# Designing a minibinder against a hemerythrin-like protein

The binder covers a mostly helical surface of a hemerythrin-like domain-containing protein from Gammaproteobacteria. Leucine, methionine and tryptophan side chains lie there among acidic residues, with a loop at one edge.

Target: MMEEYDWLFHEHSIQEEMLEDCNEAANLLLWDECKETFNIMITMMKTHMALEEEVIYPAYERHPDLPQDPVKALRLEHDHLVQRFSDLYQILKKRNSEHLVSAIKLAILDLNHHHDKEEDFFPPMAGHLLLP

Starting binder: MSPKEKLNEVVDIYKKLLEKLLELLKEKNGEFFEKIKKRIEKIENESPDKRLEEFYELFKEVVEKLQ

This is the structural model for those sequences.
Amino acid sequence: MMEEYDWLFHEHSIQEEMLEDCNEAANLLLWDECKETFNIMITMMKTHMALEEEVIYPAYERHPDLPQDPVKALRLEHDHLVQRFSDLYQILKKRNSEHLVSAIKLAILDLNHHHDKEEDFFPPMAGHLLLP
Amino acid sequence: MSPKEKLNEVVDIYKKLLEKLLELLKEKNGEFFEKIKKRIEKIENESPDKRLEEFYELFKEVVEKLQ
């Protein structure tokens, strides 16, 4: 049973829900709630990406027989997501609801696409986490 | 579910994953296994923000020992 990647899929879903919650709070002009939700989401995202970059991706990369281009692309996507979230926070500070809602919708698409790619490769990646 | 409740759920995910990986070390390095179990118990008394960060740091230590 491939139980290890079940936690990754579950956390990916929670991350997407958090970003949607931020979007809803911004749309309703609930700025304290939006900021709190965003900060919690960022804490989760940073930790999750760090785990992937420091543990999950290297476990896969140590097996040169496996395709390397997909994981290289995933690492670059992390850099883009970090920048996107930084830009979102700047918009949030200005409390411009229309701008933030539009920017969050684009971020949700980027996040969903990134998670879809990881979920396509997770069974091979999870299986290699514990190989010598 | 509130944002704080979602954070708690993620913290539980990290704890469960950590515990599964730690079991792989039980026969290989029993001293390390016991040390990490005690640290997990201490971490459970902390706020969710701190638990997430500390479980992540423990996760790195455990994977390093598995290699």
């Amino acid at each position: 049973m491939m139980e290890e990647y079940d936690w990754l899929f579950h956390e990916h879903s929670i991350q997407e829900e958090m970003l949607e919650d931020c979007n809803e709070a911004a749309n309703l002009l609930l700025w304290d709630e939006c900021k709190e939700t965003f900060n919690i989401m960022i804490t989760m995202m940073k930790t999750h990406m760090a785990l992937e970059e420091e543990v999950i991706y290297p476990a896969y990369e140590r097996h040169p027989d496996l395709p390397q281009d997909p994981v290289k692309a995933l690492r670059l996507e992390h850099d883009h997501l970090v920048q996107r979230f930084s830009d979102l926070y700047q918009i949030l500070k200005k409390r411009n609801s229309e701008h933030l809602v539009s920017a969050i919708k684009l971020a949700i698409l980027d996040l969903n696409h990134h998670h879809d790619k990881e979920e396509d490769f997770f069974p091979p990646m999870a299986g290699h986490l514990l190989l010598p | 579910m509130s944002p704080k409740e979602k954070l708690n759920e993620v913290v539980d995910i990290y704890k469960k994953l950590l515990e599964k990986l730690l079991e792989l070390l039980k026969e290989k390095n029993g001293e390390f296994f016991e040390k990490i179990k005690k640290r997990i118990e201490k971490i459970e008394n902390e706020s969710p923000d701190k638990r997430l960060e500390e479980f992540y740091e423990l996760f790195k230590e455990v994977v390093e020992k598995l290699q």

The 67-residue binder meets this surface with helices 1 and 3. Every structure and binding outcome here comes from computation, not experiment.

Each step alters the parent, the best design so far. Replaced residues belong to the binder, and the residues they touch belong to the target.

## 1. p.Phe59Asp

Phe59, on helix 3, rests against target Leu51 and Val55. Replacing it is predicted to be strongly deleterious, and the parent stays. The variant cannot be placed reliably on the target, probably because a carboxylate gives up water for nothing in return on this hydrophobic patch.

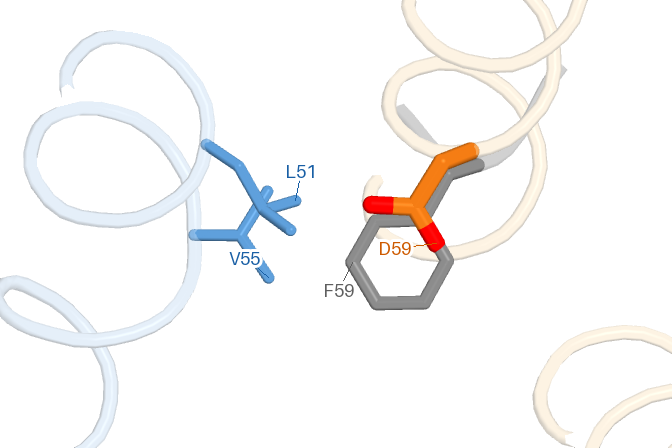
p.Phe59Asp, overlaid on the parent's pose near Leu51 and Val55, with the old side chain gray, the new one orange and target residues blue. Here and below, any dashes link polar atoms that lie close in one sampled model; the description keeps to bonds found in a majority of the models.

## 2. p.Phe59Met and p.Gln67His

Phe59 again starts on Leu51 and Val55, while terminal Gln67 grazes target Arg62. The modelled interaction gets much stronger, and this variant becomes the parent. Met59 packs on Leu51, and His67 lies against Arg62 and hydrogen-bonds to it. A flexible hydrophobe and a new polar anchor could each contribute.

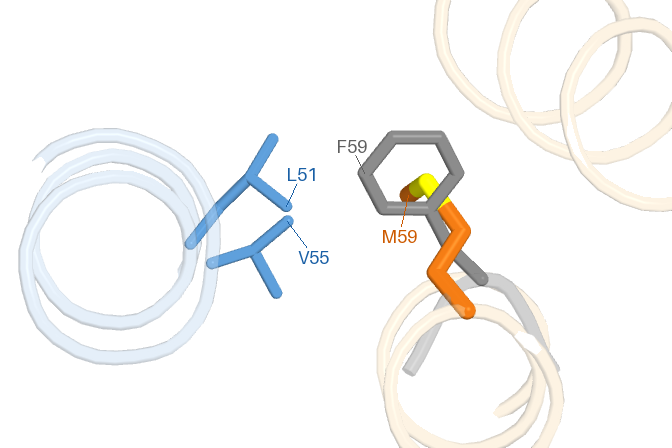
p.Phe59Met beside target Leu51 and Val55.

## 3. p.Asp49Glu

Asp49, on helix 3, has no lasting contact with the target. The replacement is predicted to be neutral and is not kept. The longer Glu49 reaches target Thr43, but this peripheral touch apparently adds little.

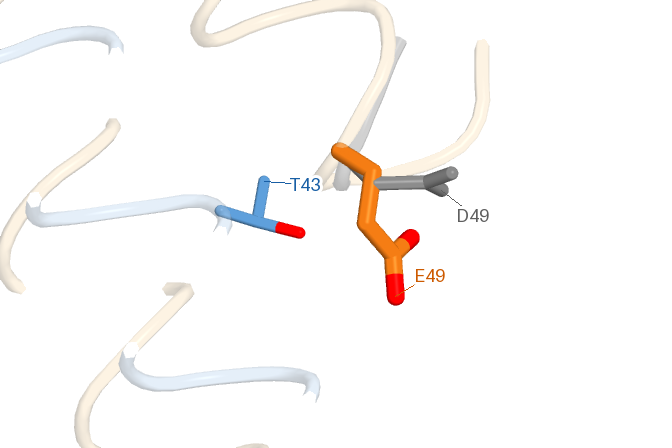
p.Asp49Glu beside target Thr43.

## 4. p.Ile13Asn and p.Leu24Ile

On helix 1, Ile13 packs on target Trp7, His10 and Glu11, and Leu24 brushes Leu130. The pair is expected to hurt and is dropped. Asn13 keeps only His10, Ile24 meets Leu131, and binder Tyr14 loses its hydrogen bond to Glu11. Removing nonpolar cover from the tryptophan may be the main cost.

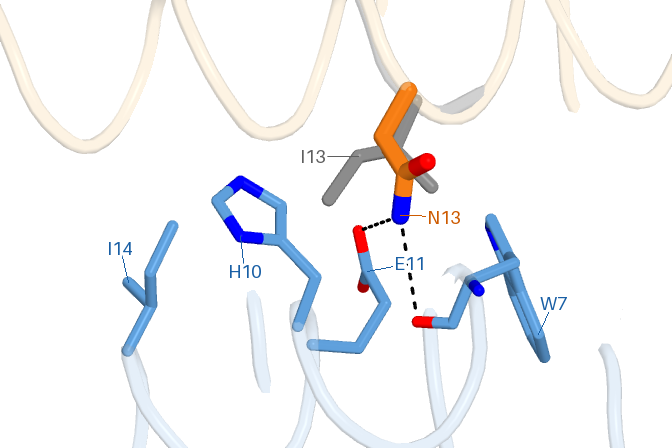
p.Ile13Asn among target Trp7, His10, Glu11 and Ile14.

## 5. p.Leu17Trp and p.His67Asp

Leu17, on helix 1, touches target Trp7, and His67 holds Arg62. Predicted binding is reduced, so the parent stands. Trp17 contacts both Trp7 and Leu130, but Asp67 leaves Arg62 and only skims Pro132. An opposite charge does not guarantee a salt bridge, and either the lost anchor or the added bulk could be responsible.

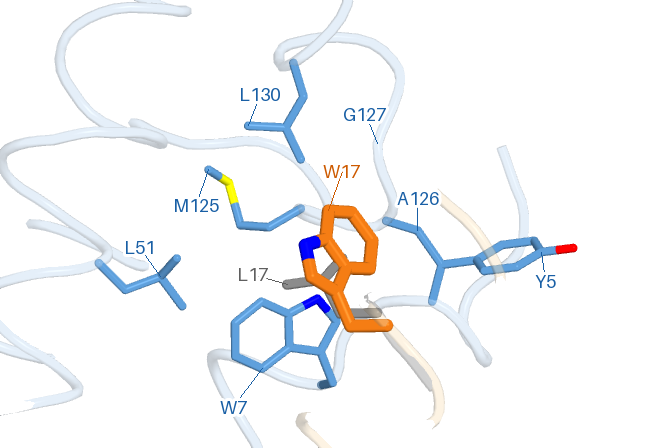
p.Leu17Trp with target Trp7, Leu51 and Leu130.

## 6. p.Ile13Val and p.Tyr14Gln

Ile13 covers Trp7, His10 and Glu11. Its neighbour Tyr14 packs on target Glu11, Thr47 and Leu51, hydrogen-bonding to Glu11 and the His48 backbone. These replacements are predicted to be harmful and are discarded. Val13 retains its partners, whereas Gln14 keeps only Glu11, which suggests that the hydrogen bond cannot substitute for the ring's packing.

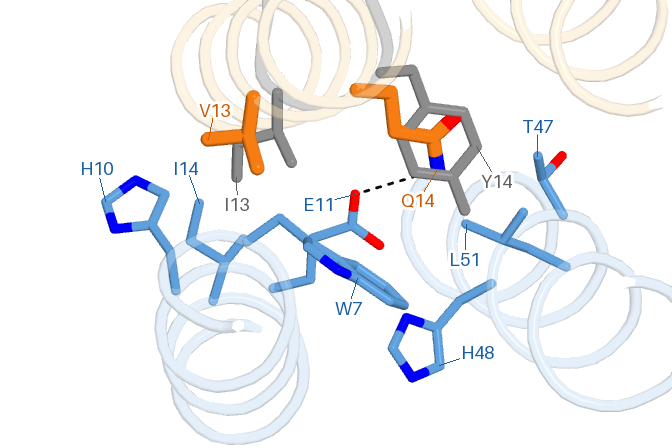
p.Tyr14Gln and p.Ile13Val near target Trp7, Glu11, Thr47 and Leu51.

## 7. p.Leu17Lys

Leu17 has one steady partner, target Trp7. Lysine here is expected to help, and it passes into the parent. Lys17 still packs on Trp7, while binder Met59 gains Trp7 and Val63 gains Leu130; Tyr14 lets go of Thr47 and His48. Lysine plausibly offers the ring a hydrocarbon stem while bringing positive charge to an acidic neighbourhood.

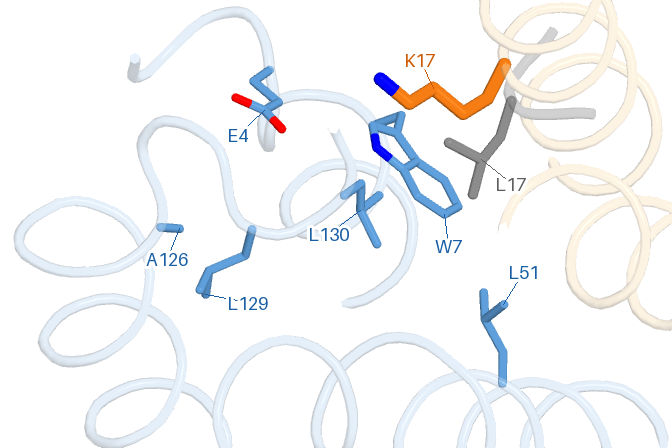
p.Leu17Lys near target Glu4, Trp7 and Leu130.

## 8. p.Glu9Arg and p.Lys60Gly

Glu9, on helix 1, hydrogen-bonds to target His10 and packs on His10 and Ile14. Lys60, on helix 3, lies across Glu54 and Val55 and forms a salt bridge with Glu54. The pair is predicted to be highly deleterious and is rejected. No dependable pose emerges. Glycine removes the bridging side chain and may loosen the helix, while arginine reverses the charge beside His10.

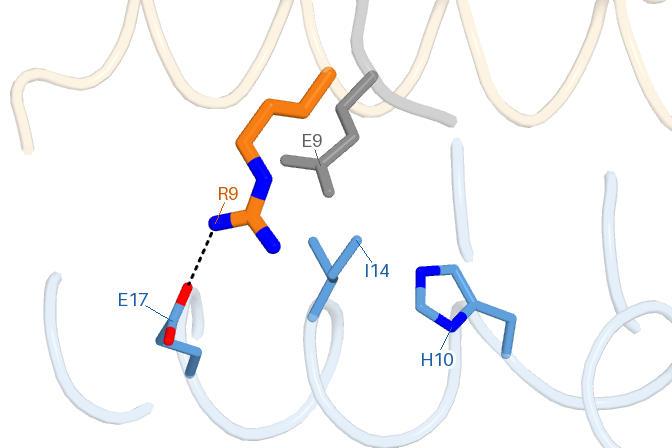
p.Glu9Arg near target His10, Ile14 and Glu17.

## 9. p.Ile13Leu

In this parent, Ile13 sits on Trp7 and His10. Predicted binding is essentially unchanged, and isoleucine stays. Leu13 touches the same residues, so the branching of the side chain seems to matter little.

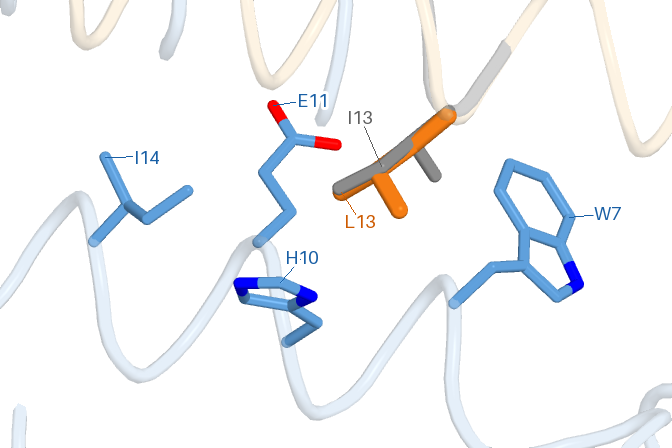
p.Ile13Leu beside target Trp7 and His10.

## 10. p.Tyr14His and p.Leu66Met

Tyr14 packs on Trp7, Glu11 and Leu51 and hydrogen-bonds to Glu11. Leu66, on helix 3, touches target Pro132. The modelled interaction gets much weaker, and neither replacement survives. His14 preserves the hydrogen bond but misses Leu51, and Met66 merely grazes Leu130. Binder Lys60 and Val63 also lose packing. As in step 6, the reach of tyrosine may matter, though position 66 could share the cost.

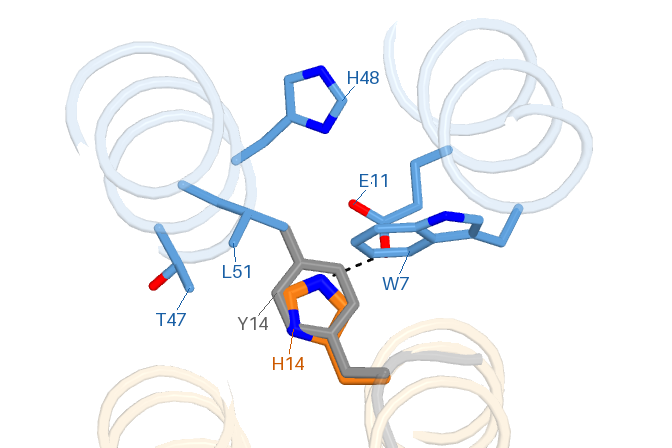
p.Tyr14His with target Trp7, Glu11 and Leu51.

## 11. p.Glu9Asp and p.Leu52Met

Glu9 engages His10 and Ile14, while Leu52, on helix 3, packs on target Met44 and Thr47. Together the replacements are expected to hurt, leaving the parent in place. Met52 keeps both partners. Asp9 still hydrogen-bonds to His10 but no longer packs on it or Ile14, so the shorter acid is the likelier cause.

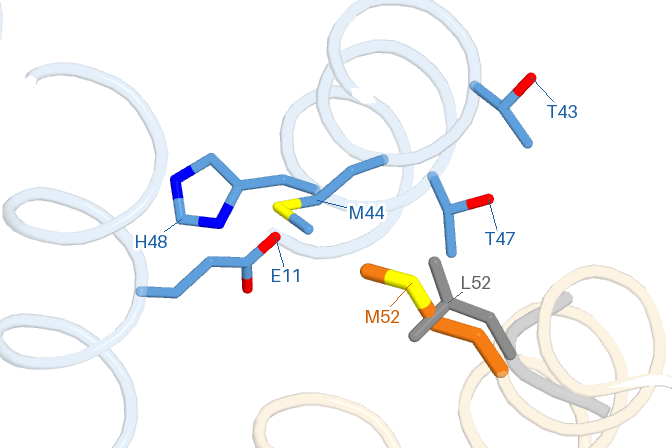
p.Leu52Met near target Met44 and Thr47.

## 12. p.Leu7Val and p.Glu9Tyr

Leu7, on helix 1, spans target Ile40 and Met44, and Glu9 again holds His10 and Ile14. Predicted binding is sharply reduced, and the variant is set aside. Val7 reaches only Ile40, and Tyr9 only Ile14. The loss probably reflects thinner hydrophobic packing, the missing hydrogen bond, or both.

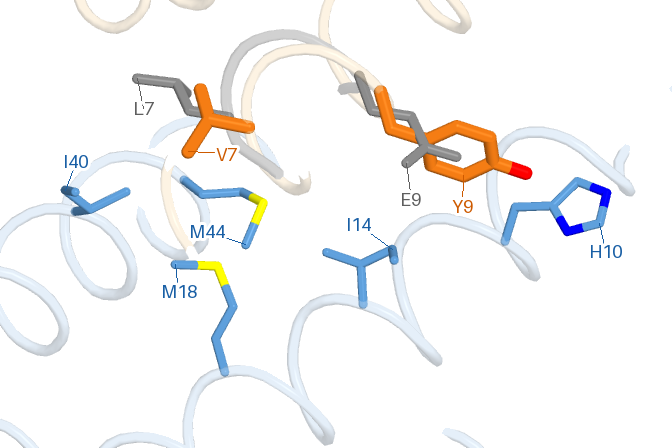
p.Glu9Tyr and p.Leu7Val near target His10, Ile14, Ile40 and Met44.

## 13. p.Glu53Asp and p.Tyr56Ala

On helix 3, Glu53 scarcely touches target Thr47, while Tyr56 spreads over Thr47, Ala50, Leu51 and Glu54. The pair is predicted to be beneficial and gives the next parent. Asp53 hydrogen-bonds to Thr47, and Ala56 only brushes Thr47 and Leu51. Binder Pro3 gains Ile40, although binder Glu57 now sits near the like-charged Glu54. Removing the ring may let the helix settle differently, but its effect cannot be separated from the new hydrogen bond.

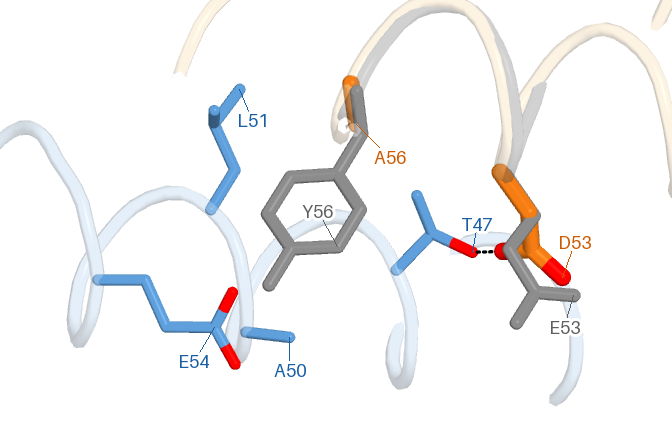
p.Tyr56Ala and p.Glu53Asp facing target Thr47, Ala50, Leu51 and Glu54.

## 14. p.Lys17Arg and p.Val63Ala

Lys17 now forms a salt bridge with target Glu4 besides packing on Trp7. Val63, on helix 3, contacts Val55 and Leu130. These replacements are expected to hurt considerably and are not adopted. Arg17 packs on Trp7 and Leu51 and pairs with Glu11 instead, Ala63 makes only glancing contacts, and binder Met59 loses Trp7. The redirected charge and the lost hydrophobic bulk are both plausible causes.

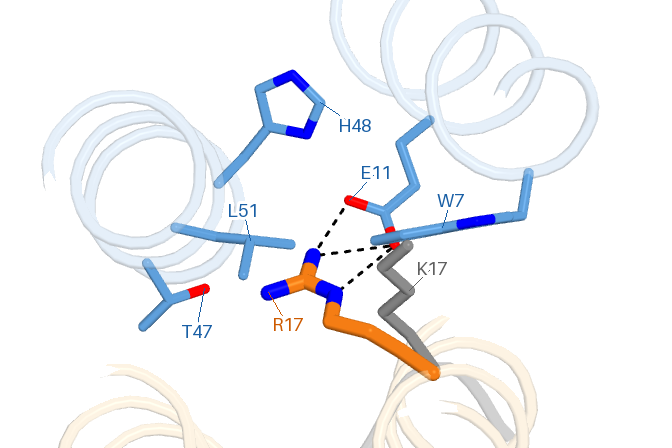
p.Lys17Arg near target Trp7, Glu11 and Leu51, with the parent overlaid on the new pose.

## 15. p.Leu52Asn

Leu52 rests on Met44 and Thr47. The modelled interaction gets weaker, so leucine remains. Asn52 hardly reaches Thr47 and leaves Met44. A polar amide of similar size appears unable to replace nonpolar packing here.

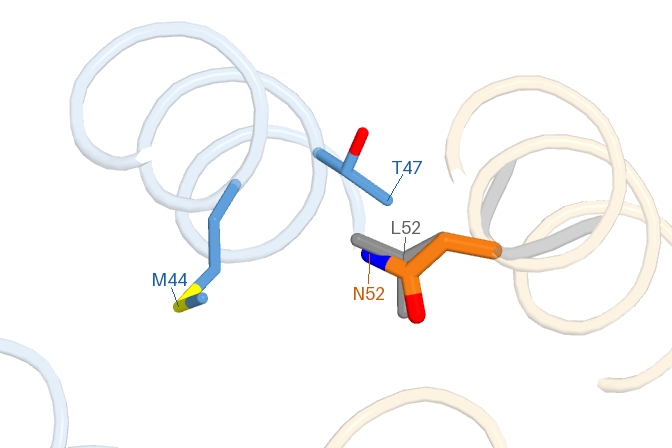
p.Leu52Asn beside target Met44 and Thr47.

## 16. p.Lys60Ala

Lys60 supplies the salt bridge to Glu54 and packs on Glu54 and Val55. Alanine is predicted to be very harmful, and the parent is retained. Ala60 makes no persistent contact, and the distant bridge from binder Lys17 to target Glu4 disappears too. Since alanine suits helices, the loss points to the lysine side chain itself, consistent with step 8.

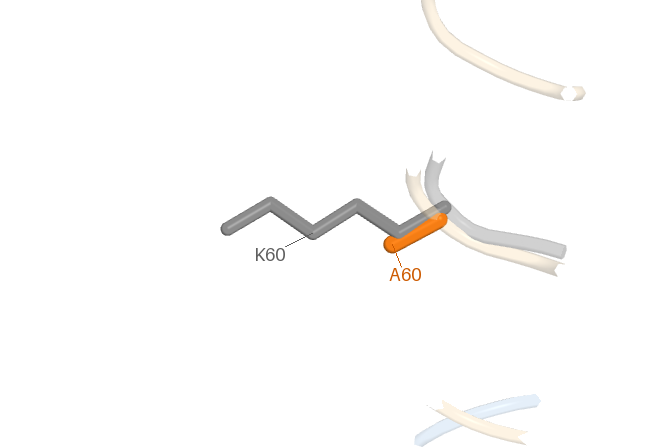
p.Lys60Ala, with the parent overlaid on the new pose and no target residue near enough to draw.

## 17. p.Lys17Asn and p.Val63Trp

Lys17 engages Glu4 and Trp7, and Val63 lies on Val55 and Leu130. Predicted binding is greatly reduced, and both replacements are dropped. Asn17 packs on and hydrogen-bonds to Trp7 but loses Glu4. Trp63 adds target Ala59, Arg62 and a hydrogen bond to the Leu129 backbone, while binder His67 stops packing on Arg62. The extra contacts may fail to offset the missing salt bridge, or the large ring may crowd this edge.

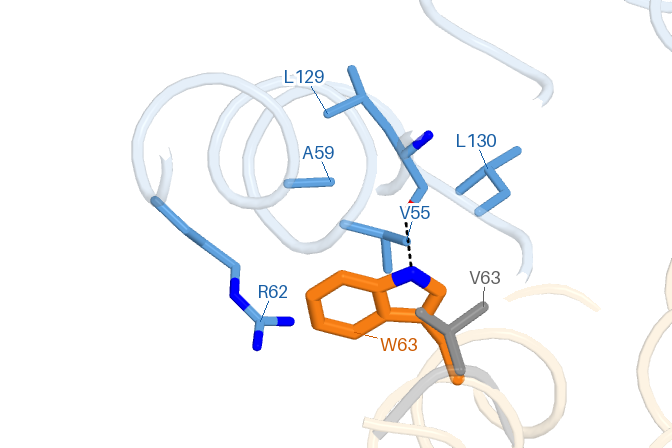
p.Val63Trp among target Val55, Ala59, Arg62, Leu129 and Leu130.

## 18. p.Ile13Met and p.His67Gln

Ile13 packs on Trp7 and His10. His67 hydrogen-bonds to Arg62 and packs on Arg62 and Leu130. The pair is predicted to be harmless but no improvement, so the parent stays. Met13 adds Glu11, Gln67 only grazes Arg62, and binder Val63 loses Leu130. Either the effects cancel, or the histidine matters less than its contacts suggest.

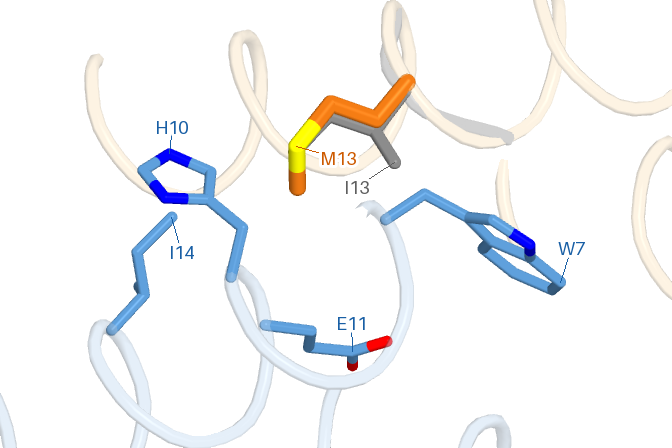
p.Ile13Met near target Trp7, His10 and Glu11.

## What the target wants from a binder

The best design comes from step 13 and carries p.Leu17Lys, p.Glu53Asp, p.Tyr56Ala, p.Phe59Met and p.Gln67His. Its interface is modelled with confidence, and its predicted binding is much improved over the start.

Final binder: MSPKEKLNEVVDIYKKKLEKLLELLKEKNGEFFEKIKKRIEKIENESPDKRLDEFAELMKEVVEKLH

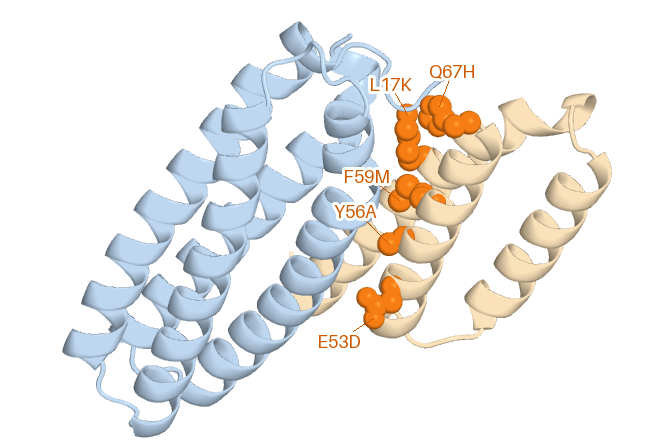
The final complex, with the target pale blue, the binder pale orange and side chains that differ from the start as orange spheres.

The predictions favor a hydrophobic centre flanked by matched charges. Replacements made singly give the clearest evidence: binder position 52 prefers a hydrophobe on target Met44, position 59 needs one on Leu51, and lysines suit position 60 beside Glu54 and position 17 between Trp7 and Glu4. Position 13 accepts isoleucine or leucine, and probably methionine, over Trp7.

Paired replacements more tentatively favor Leu7 on target Ile40 and Met44, Glu9 on His10, Tyr14 spanning Glu11 and Leu51, and a medium hydrophobe at 63 on Val55. Asp53 and Ala56 are favored together, while the separate value of His67 is uncertain. Binder Lys4, Lys6 and Val10 hold their contacts from start to finish but are untested.

The predictions argue against an acid at 59, a polar amide at 52 and truncation of Lys60. They also caution against smaller side chains at 7, 9 and 14, and against assuming that a bigger residue with more contacts makes a better design.